# Editing a nanobody against a plasmid stabilization system protein

A phenylalanine on one of the target's strands meets a cluster of aromatic side chains on the nanobody. It lies beside a helical surface where hydrophobic residues mix with acidic ones. The target is a plasmid stabilization system protein from Planctomycetia. Every complex described here is a computed model, and every binding outcome is a prediction drawn from such models, with nothing measured.

Target sequence: MPRSPRFHPLFTVDVLQSADWYESKAVGLGVGFTHEVETGIEALLSDPERRSNFHYGFRYWPIQRFPHLILYDVTPSEVLLFGVMHPSQEPSQWIARLG

Starting nanobody: QWQLVESGGGLVQAGGSLRLSCTASGFTYPIYVMAWYRQTAGNEREWVAFIFRSGFAYYAKSVKGRFTISRDNAKNTVYLQMNSLKPEDTAVYYCATPYRDPDTGRYPLYWGQGTPVTVSS

In silico complex, binder last:
Amino acid sequence: MPRSPRFHPLFTVDVLQSADWYESKAVGLGVGFTHEVETGIEALLSDPERRSNFHYGFRYWPIQRFPHLILYDVTPSEVLLFGVMHPSQEPSQWIARLG
Amino acid sequence: QWQLVESGGGLVQAGGSLRLSCTASGFTYPIYVMAWYRQTAGNEREWVAFIFRSGFAYYAKSVKGRFTISRDNAKNTVYLQMNSLKPEDTAVYYCATPYRDPDTGRYPLYWGQGTPVTVSS
Repeated sequence: MPRSPRFHPLFTVDVLQSADWYESKAVGLGVGFTHEVETGIEALLSDPERRSNFHYGFRYWPIQRFPHLILYDVTPSEVLLFGVMHPSQEPSQWIARLG
Repeated sequence: QWQLVESGGGLVQAGGSLRLSCTASGFTYPIYVMAWYRQTAGNEREWVAFIFRSGFAYYAKSVKGRFTISRDNAKNTVYLQMNSLKPEDTAVYYCATPYRDPDTGRYPLYWGQGTPVTVSS
């Protein structure tokens, strides 16, 4: 049975920040980025335990076409979506989202 | 100046329906994601739903099947159709979206002023 998603408020900030950057590089690239985030969310929600935890206590789901990772974790009833991170970024801001 | 303006809140009996609207204005970039949150007194804001620019939508467990989020990209407006309302849905409802702060280059989360919803039993 699929778990219900629960999004951290700053998830949308991560999406805009990266989409805005990509759109500045080429028209339509930011829209393409958001499409791949959406596809990644759909895939991870269908099989959320496919990825094990990595460093810092998050699970990581790679999106297509872009180097970004969806950061998430699972509980018995929910999938907790914390953010979208480029793997070269310093992870402290996402670690703060764990509490 | 950036604004998010919610409307459509009010008093309704349990089992009833309301339709909330949130219109974004003054943003100089595409609004990729719009979200609805709600808050009762003394508690943190609770995520309700969000919708991508493409129309893909996600819902909190407590509202799935009863609430529907939609958007009109041409009007920069997002809607929350709330059906089968329960007293537990009583809250102030906020829309939110990130925006690019031109002075700092950061992307803070921007909140509307809120629209109160009261569901009486």

Residues are numbered sequentially along each chain, without an antibody numbering scheme. Each design edits the best sequence so far, called the incumbent, and is compared with it.

## P98Y

The first edit, P98Y, is predicted to weaken binding greatly. In the starting design, Pro98 of the binder's CDR3 rests against Thr12, Val13 and Leu16 on a target helix. With tyrosine there, the model cannot place the nanobody reliably, so there are no trustworthy new contacts to read.

Proline is compact and restricts the backbone, whereas tyrosine brings a large ring and a more flexible main chain. Either difference could disturb a close fit. The starting design remains the incumbent.

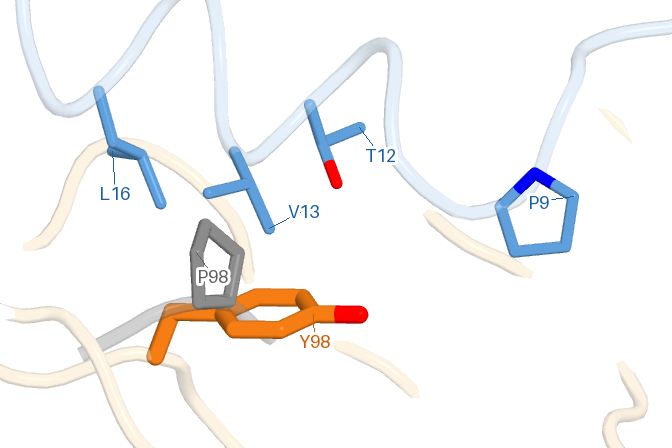
P98Y is shown with the old side chain in gray, the new one in orange, and target residues Pro9, Thr12, Val13 and Leu16 in blue. Only one of the repeated predictions is pictured each time, with dashes for its possible hydrogen bonds; only those that persist from model to model count as bonds in the text.

## F56L

In CDR2, F56L is predicted to strengthen binding. The binder's Phe56 lies against the target's Glu38 and Glu42, and Leu56 touches the same pair, so the contacts alone do not explain the gain. One possibility is that a smaller aliphatic side chain fits along the glutamates' carbon stems with less crowding of their charged tips. This design becomes the incumbent, and F56L is carried forward.

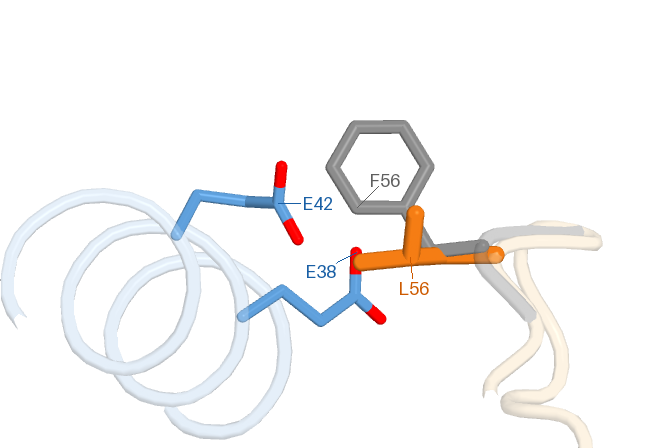
F56L is shown beside the target's Glu38 and Glu42.

## L56Y

Putting a ring back with L56Y is predicted to weaken binding. Like leucine, the binder's Tyr56 leans on the target's Glu38 and Glu42, and its hydroxyl gains no modelled hydrogen bond. Both phenylalanine and tyrosine rank below leucine, which suggests that an aromatic ring suits this acidic patch less well. The incumbent keeps Leu56.

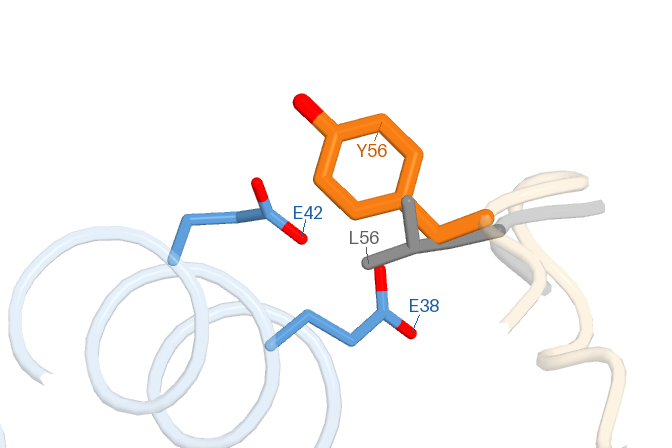
L56Y is shown with Glu38 and Glu42 of the target.

## F52Y

F52Y adds only a hydroxyl, yet it is predicted to weaken binding sharply. Phe52, in the binder's CDR2, sits against the target's Glu38 and Ile41, while the tyrosine variant yields no dependable binding geometry. A hydroxyl needs room and, when buried, a hydrogen-bond partner. This spot may offer neither, although the uncertain model cannot confirm that. Phe52 stays.

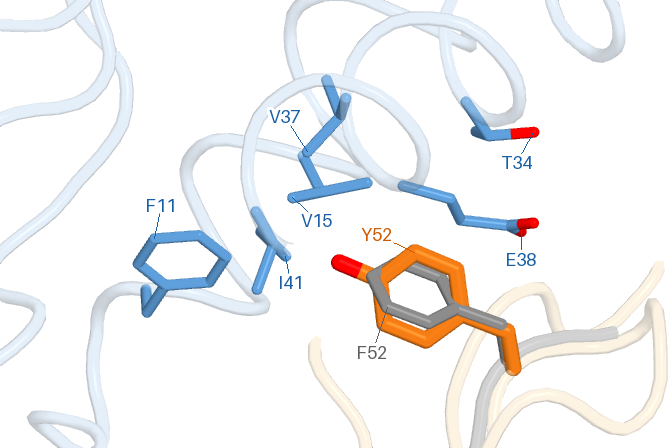
F52Y is laid onto the incumbent's pose, among target residues Phe11, Val15, Thr34, Val37, Glu38 and Ile41.

## P108E

The CDR3 edit P108E is predicted to strengthen binding. The binder's Pro108 only grazes the target's Val13, and Glu108 does the same. Elsewhere, the binder's Tyr32 gains contact with the target's Gly30. The binder's Trp47 and Tyr58 lose contact with the target's Pro5, and Tyr58 also stops packing against the target's Glu42.

These shifts give no clear reason for the gain. Removing a proline may let the loop settle differently, and glutamate is generally comfortable facing solvent. The new incumbent carries F56L+P108E.

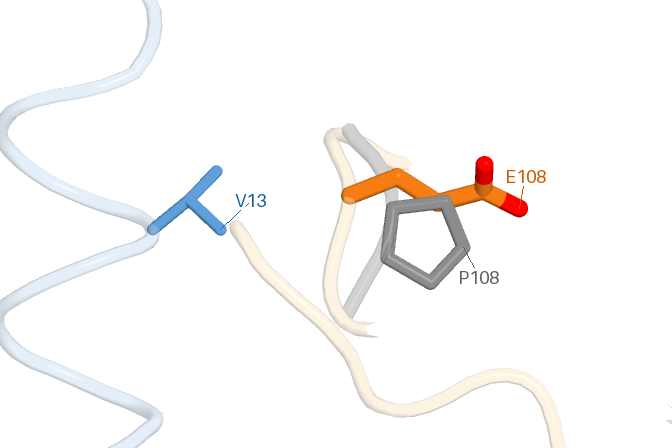
P108E is shown near the target's Val13.

## S54Q

Lengthening a CDR2 side chain with S54Q is predicted to weaken binding. The binder's Ser54 forms a hydrogen bond with the target's Glu38. Gln54 gives that up, instead lying against the target's His35 and hydrogen-bonding to it.

Hydrogen bonds are not all worth the same. A short hydroxyl paired with a carboxylate may contribute more than a flexible amide that must be held still to reach its partner. The edit is dropped.

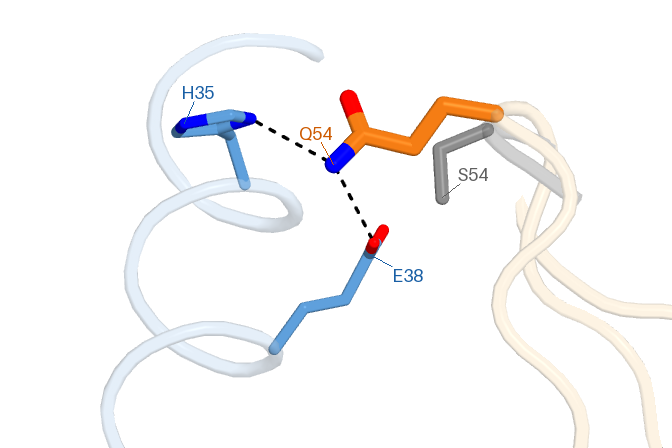
S54Q is shown with the target's His35 and Glu38.

## Y107L

Binding is predicted to weaken with Y107L. Tyr107, in the binder's CDR3, covers the target's Leu16, Gln17 and Asp20 and hydrogen-bonds to the aspartate. Leucine keeps the contacts with Leu16 and Gln17 but loses those with Asp20.

The binder's Arg100 forms a salt bridge with that aspartate in this variant, apparently without making up the loss. Tyrosine seems suited to the patch because it supplies both a broad surface and a polar tip. The incumbent retains it.

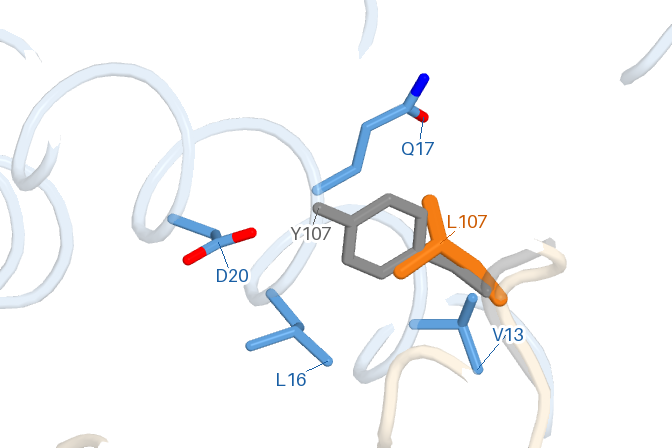
Y107L is shown against target residues Val13, Leu16, Gln17 and Asp20.

## P98Y on the F56L+P108E background

Applied to the current incumbent, P98Y is again predicted to weaken binding greatly. This time there is a pose to interpret. The binder's Tyr98 touches the target's Thr12, Val13 and Leu16, as proline does, and adds a hydrogen bond to the backbone of the target's Pro9.

The losses lie elsewhere: the binder's Trp47, Lys61 and Leu109 part from the target's Arg6, Ser4 and Pro9, respectively. The larger ring may be levering the nanobody out of position, which is why a local gain must be read alongside the whole interface. Pro98 stays.

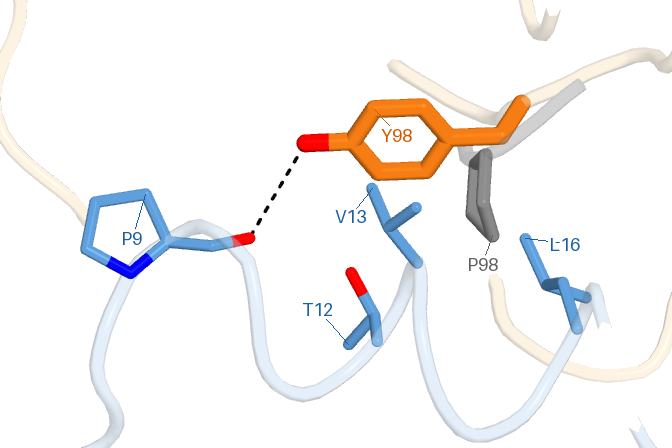
P98Y is shown on this background with the target's Pro9, Thr12, Val13 and Leu16.

## Y32V

In CDR1, Y32V is predicted to leave binding about the same. The binder's Tyr32 spreads over the target's Leu16, Ala19, Gly30, Val31 and Thr34, of which valine reaches only Thr34. Meanwhile, the binder's Phe52 picks up the target's Thr34, and the binder's Tyr58 regains the target's Pro5.

Those additions may offset the loss, or the ring may contribute less than its footprint implies. With no clear advantage, the design does not replace the incumbent.

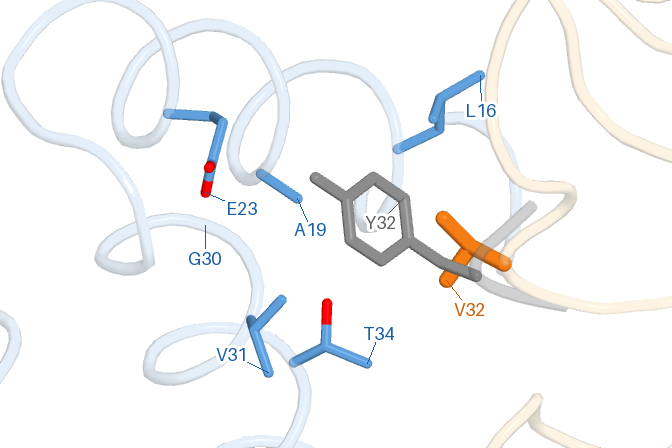
Y32V is shown among target residues Leu16, Ala19, Glu23, Gly30, Val31 and Thr34.

## R100D

Reversing a CDR3 charge with R100D makes little difference to predicted binding. The binder's Arg100 forms a salt bridge with the target's Asp20 in the starting design, but in the incumbent it only brushes that residue and the target's Leu16. Asp100 puts a negative charge near Asp20, which would ordinarily be unfavorable. Water may screen the repulsion at such a loosely engaged position. The incumbent is unchanged.

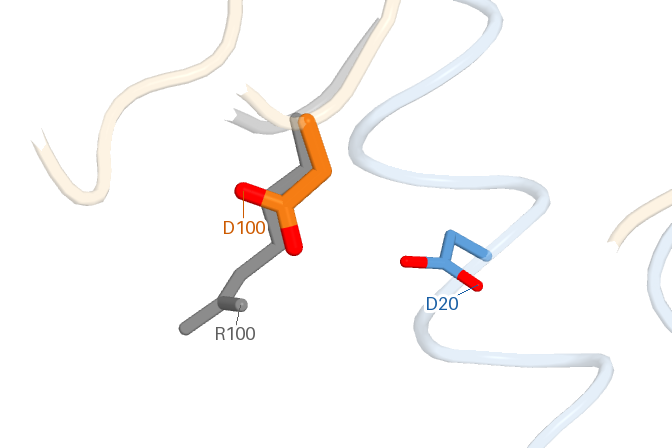
R100D is shown next to the target's Asp20.

## P98L

P98L is predicted to weaken binding by a wide margin. The binder's proline nestles against the target's Thr12, Val13 and Leu16, whereas the leucine variant has no reliably modelled pose. Leucine matches the largely hydrophobic character of this patch, so hydrophobicity alone appears insufficient. Together with the tyrosine results, this points to proline's small size or its backbone constraint. Pro98 is kept.

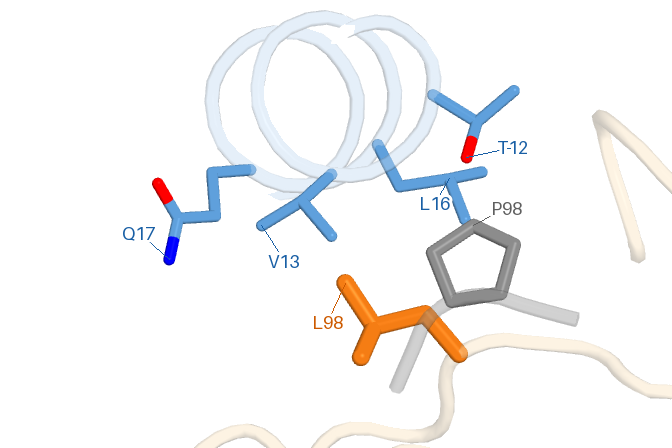
P98L is shown with target residues Thr12, Val13, Leu16 and Gln17.

## S54R

Introducing a positive charge with S54R is predicted to weaken binding. Arginine might seem a natural partner for the target's Glu38, but the model shows no salt bridge. The binder's Arg54 loses serine's hydrogen bond to Glu38 and, like glutamine, rests on the target's His35 and hydrogen-bonds there. The long side chain probably overshoots the carboxylate, since opposite charges still need suitable geometry to pair. Ser54 remains.

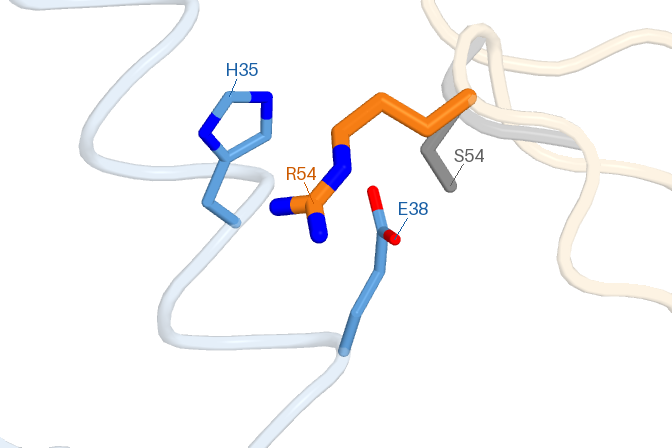
S54R is shown beside His35 and Glu38 of the target.

## Y32F

Predicted binding holds roughly steady with Y32F. The binder's Phe32 keeps tyrosine's contacts with the target's Leu16 and Thr34, but trades Ala19, Gly30 and Val31 for Thr12 and Val15. The binder's Tyr58 also touches the target's Pro5 again. Since valine fares similarly, neither the hydroxyl nor the ring seems essential here. The incumbent keeps Tyr32.

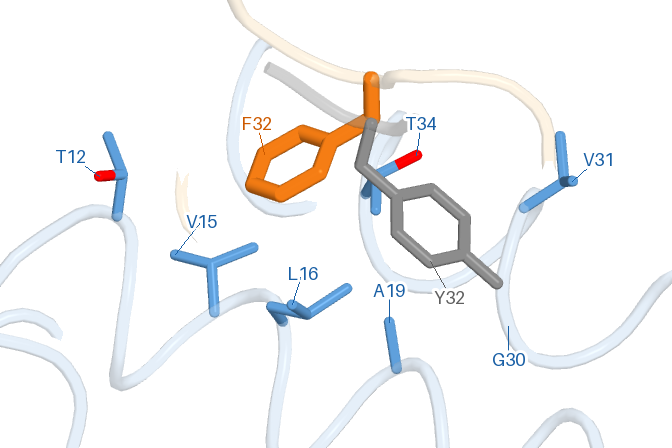
Y32F is shown among the target's Thr12, Val15, Leu16, Ala19, Gly30, Val31 and Thr34.

## F52N

With F52N, binding is predicted to weaken severely. The edit removes the binder ring that lies against the target's Glu38 and Ile41, and the resulting complex is too uncertain to interpret. Asparagine is smaller than phenylalanine and tyrosine is larger, but both add polarity and both rank far lower. A reasonable inference is that this position needs a nonpolar group of about phenylalanine's size. The edit is discarded.

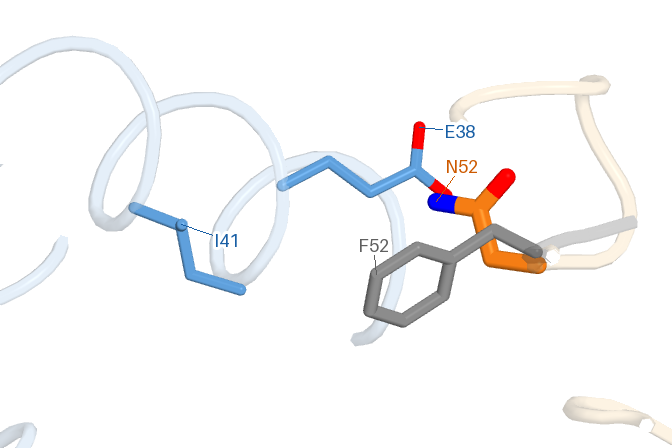
F52N is overlaid on the incumbent's pose, next to the target's Glu38 and Ile41.

## S54H

The S54H design is predicted to weaken binding greatly. The binder's His54 preserves the hydrogen bond that serine makes with the target's Glu38, and it adds packing against both Glu38 and the target's His35. These contacts do not account for so large a drop.

Crowding or the cost of stripping water from the ring could contribute. Glutamine, arginine and histidine are all bigger than serine, so size fits the results better than loss of the hydrogen bond alone. Ser54 stays in place.

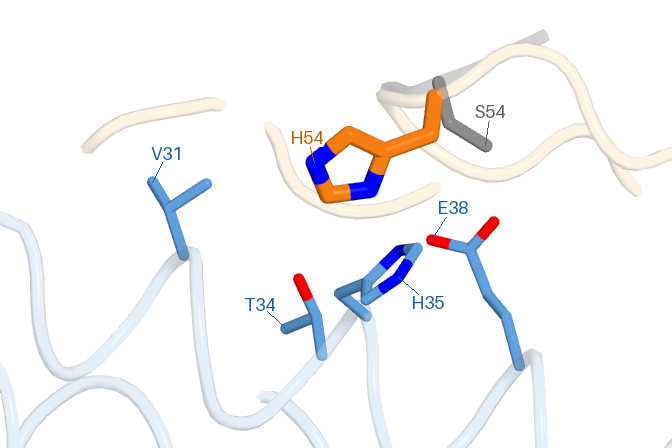
S54H is shown with target residues Val31, Thr34, His35 and Glu38.

## L109F

No appreciable change in binding is predicted for L109F. Leu109, in the binder's CDR3, contacts the target's Pro9 and Val13, and phenylalanine does likewise. Farther away, the binder's framework residue Trp47 loses contact with the target's Arg6. The site appears to accept a larger hydrophobic group without rewarding it, and the incumbent stands.

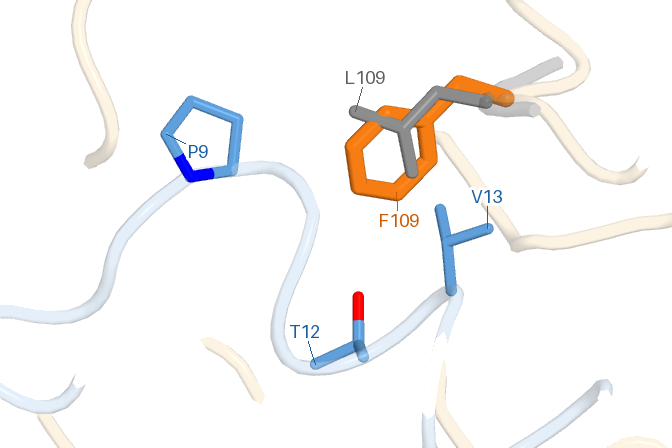
L109F is shown near the target's Pro9, Thr12 and Val13.

## L109Y

L109Y is also predicted to leave binding essentially unchanged. The binder's Tyr109 retains leucine's contacts with the target's Pro9 and Val13, and adds hydrogen bonds to the target's Thr12 and the backbone of Pro9. Such bonds often replace ones already made with water, which may explain the lack of net benefit. Leu109 is retained.

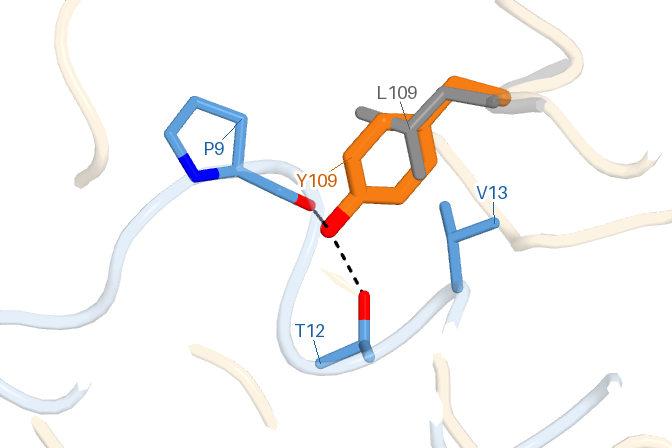
L109Y is shown with Pro9, Thr12 and Val13 of the target.

## The best design: F56L+P108E

The best design of the series carries F56L+P108E. Together these edits are predicted to strengthen binding greatly over the starting nanobody, and the interface is modelled with confidence.

Final nanobody: QWQLVESGGGLVQAGGSLRLSCTASGFTYPIYVMAWYRQTAGNEREWVAFIFRSGLAYYAKSVKGRFTISRDNAKNTVYLQMNSLKPEDTAVYYCATPYRDPDTGRYELYWGQGTPVTVSS

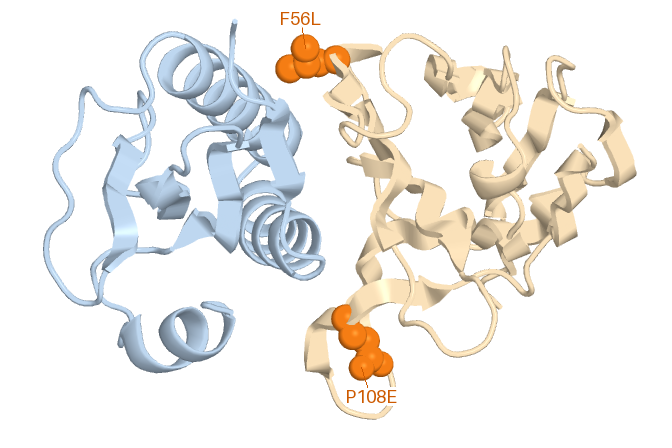
The final complex is shown with the target in pale blue, the binder in pale orange, and the side chains changed by F56L+P108E as orange spheres.

## What this target wants from a binder

Along the target helix bearing Thr12, Val13 and Leu16, the predictions favor a compact proline at binder position 98, with leucine and tyrosine strongly disfavored. At binder position 107 they prefer tyrosine to leucine, probably because it both covers the helix and hydrogen-bonds to the target's Asp20. Glutamate outranks proline at binder position 108, for reasons the contacts leave open.

Around the target's Glu38, Ile41 and Glu42, the predictions favor a binder with a nonpolar phenylalanine at 52, a small hydrogen-bonding serine at 54 and an aliphatic leucine at 56. The binder's Trp47, Phe50 and Tyr58 meet the target's Phe7 in the model, but no design tests their importance. Binder positions 32, 100 and 109 tolerate the replacements tried, with no clear gain.

On these predictions, a binder should avoid added bulk at 54 and 98, polar groups at 52 and aromatic rings at 56. An extra contact or hydrogen bond is not enough reason to enlarge a side chain that already fits.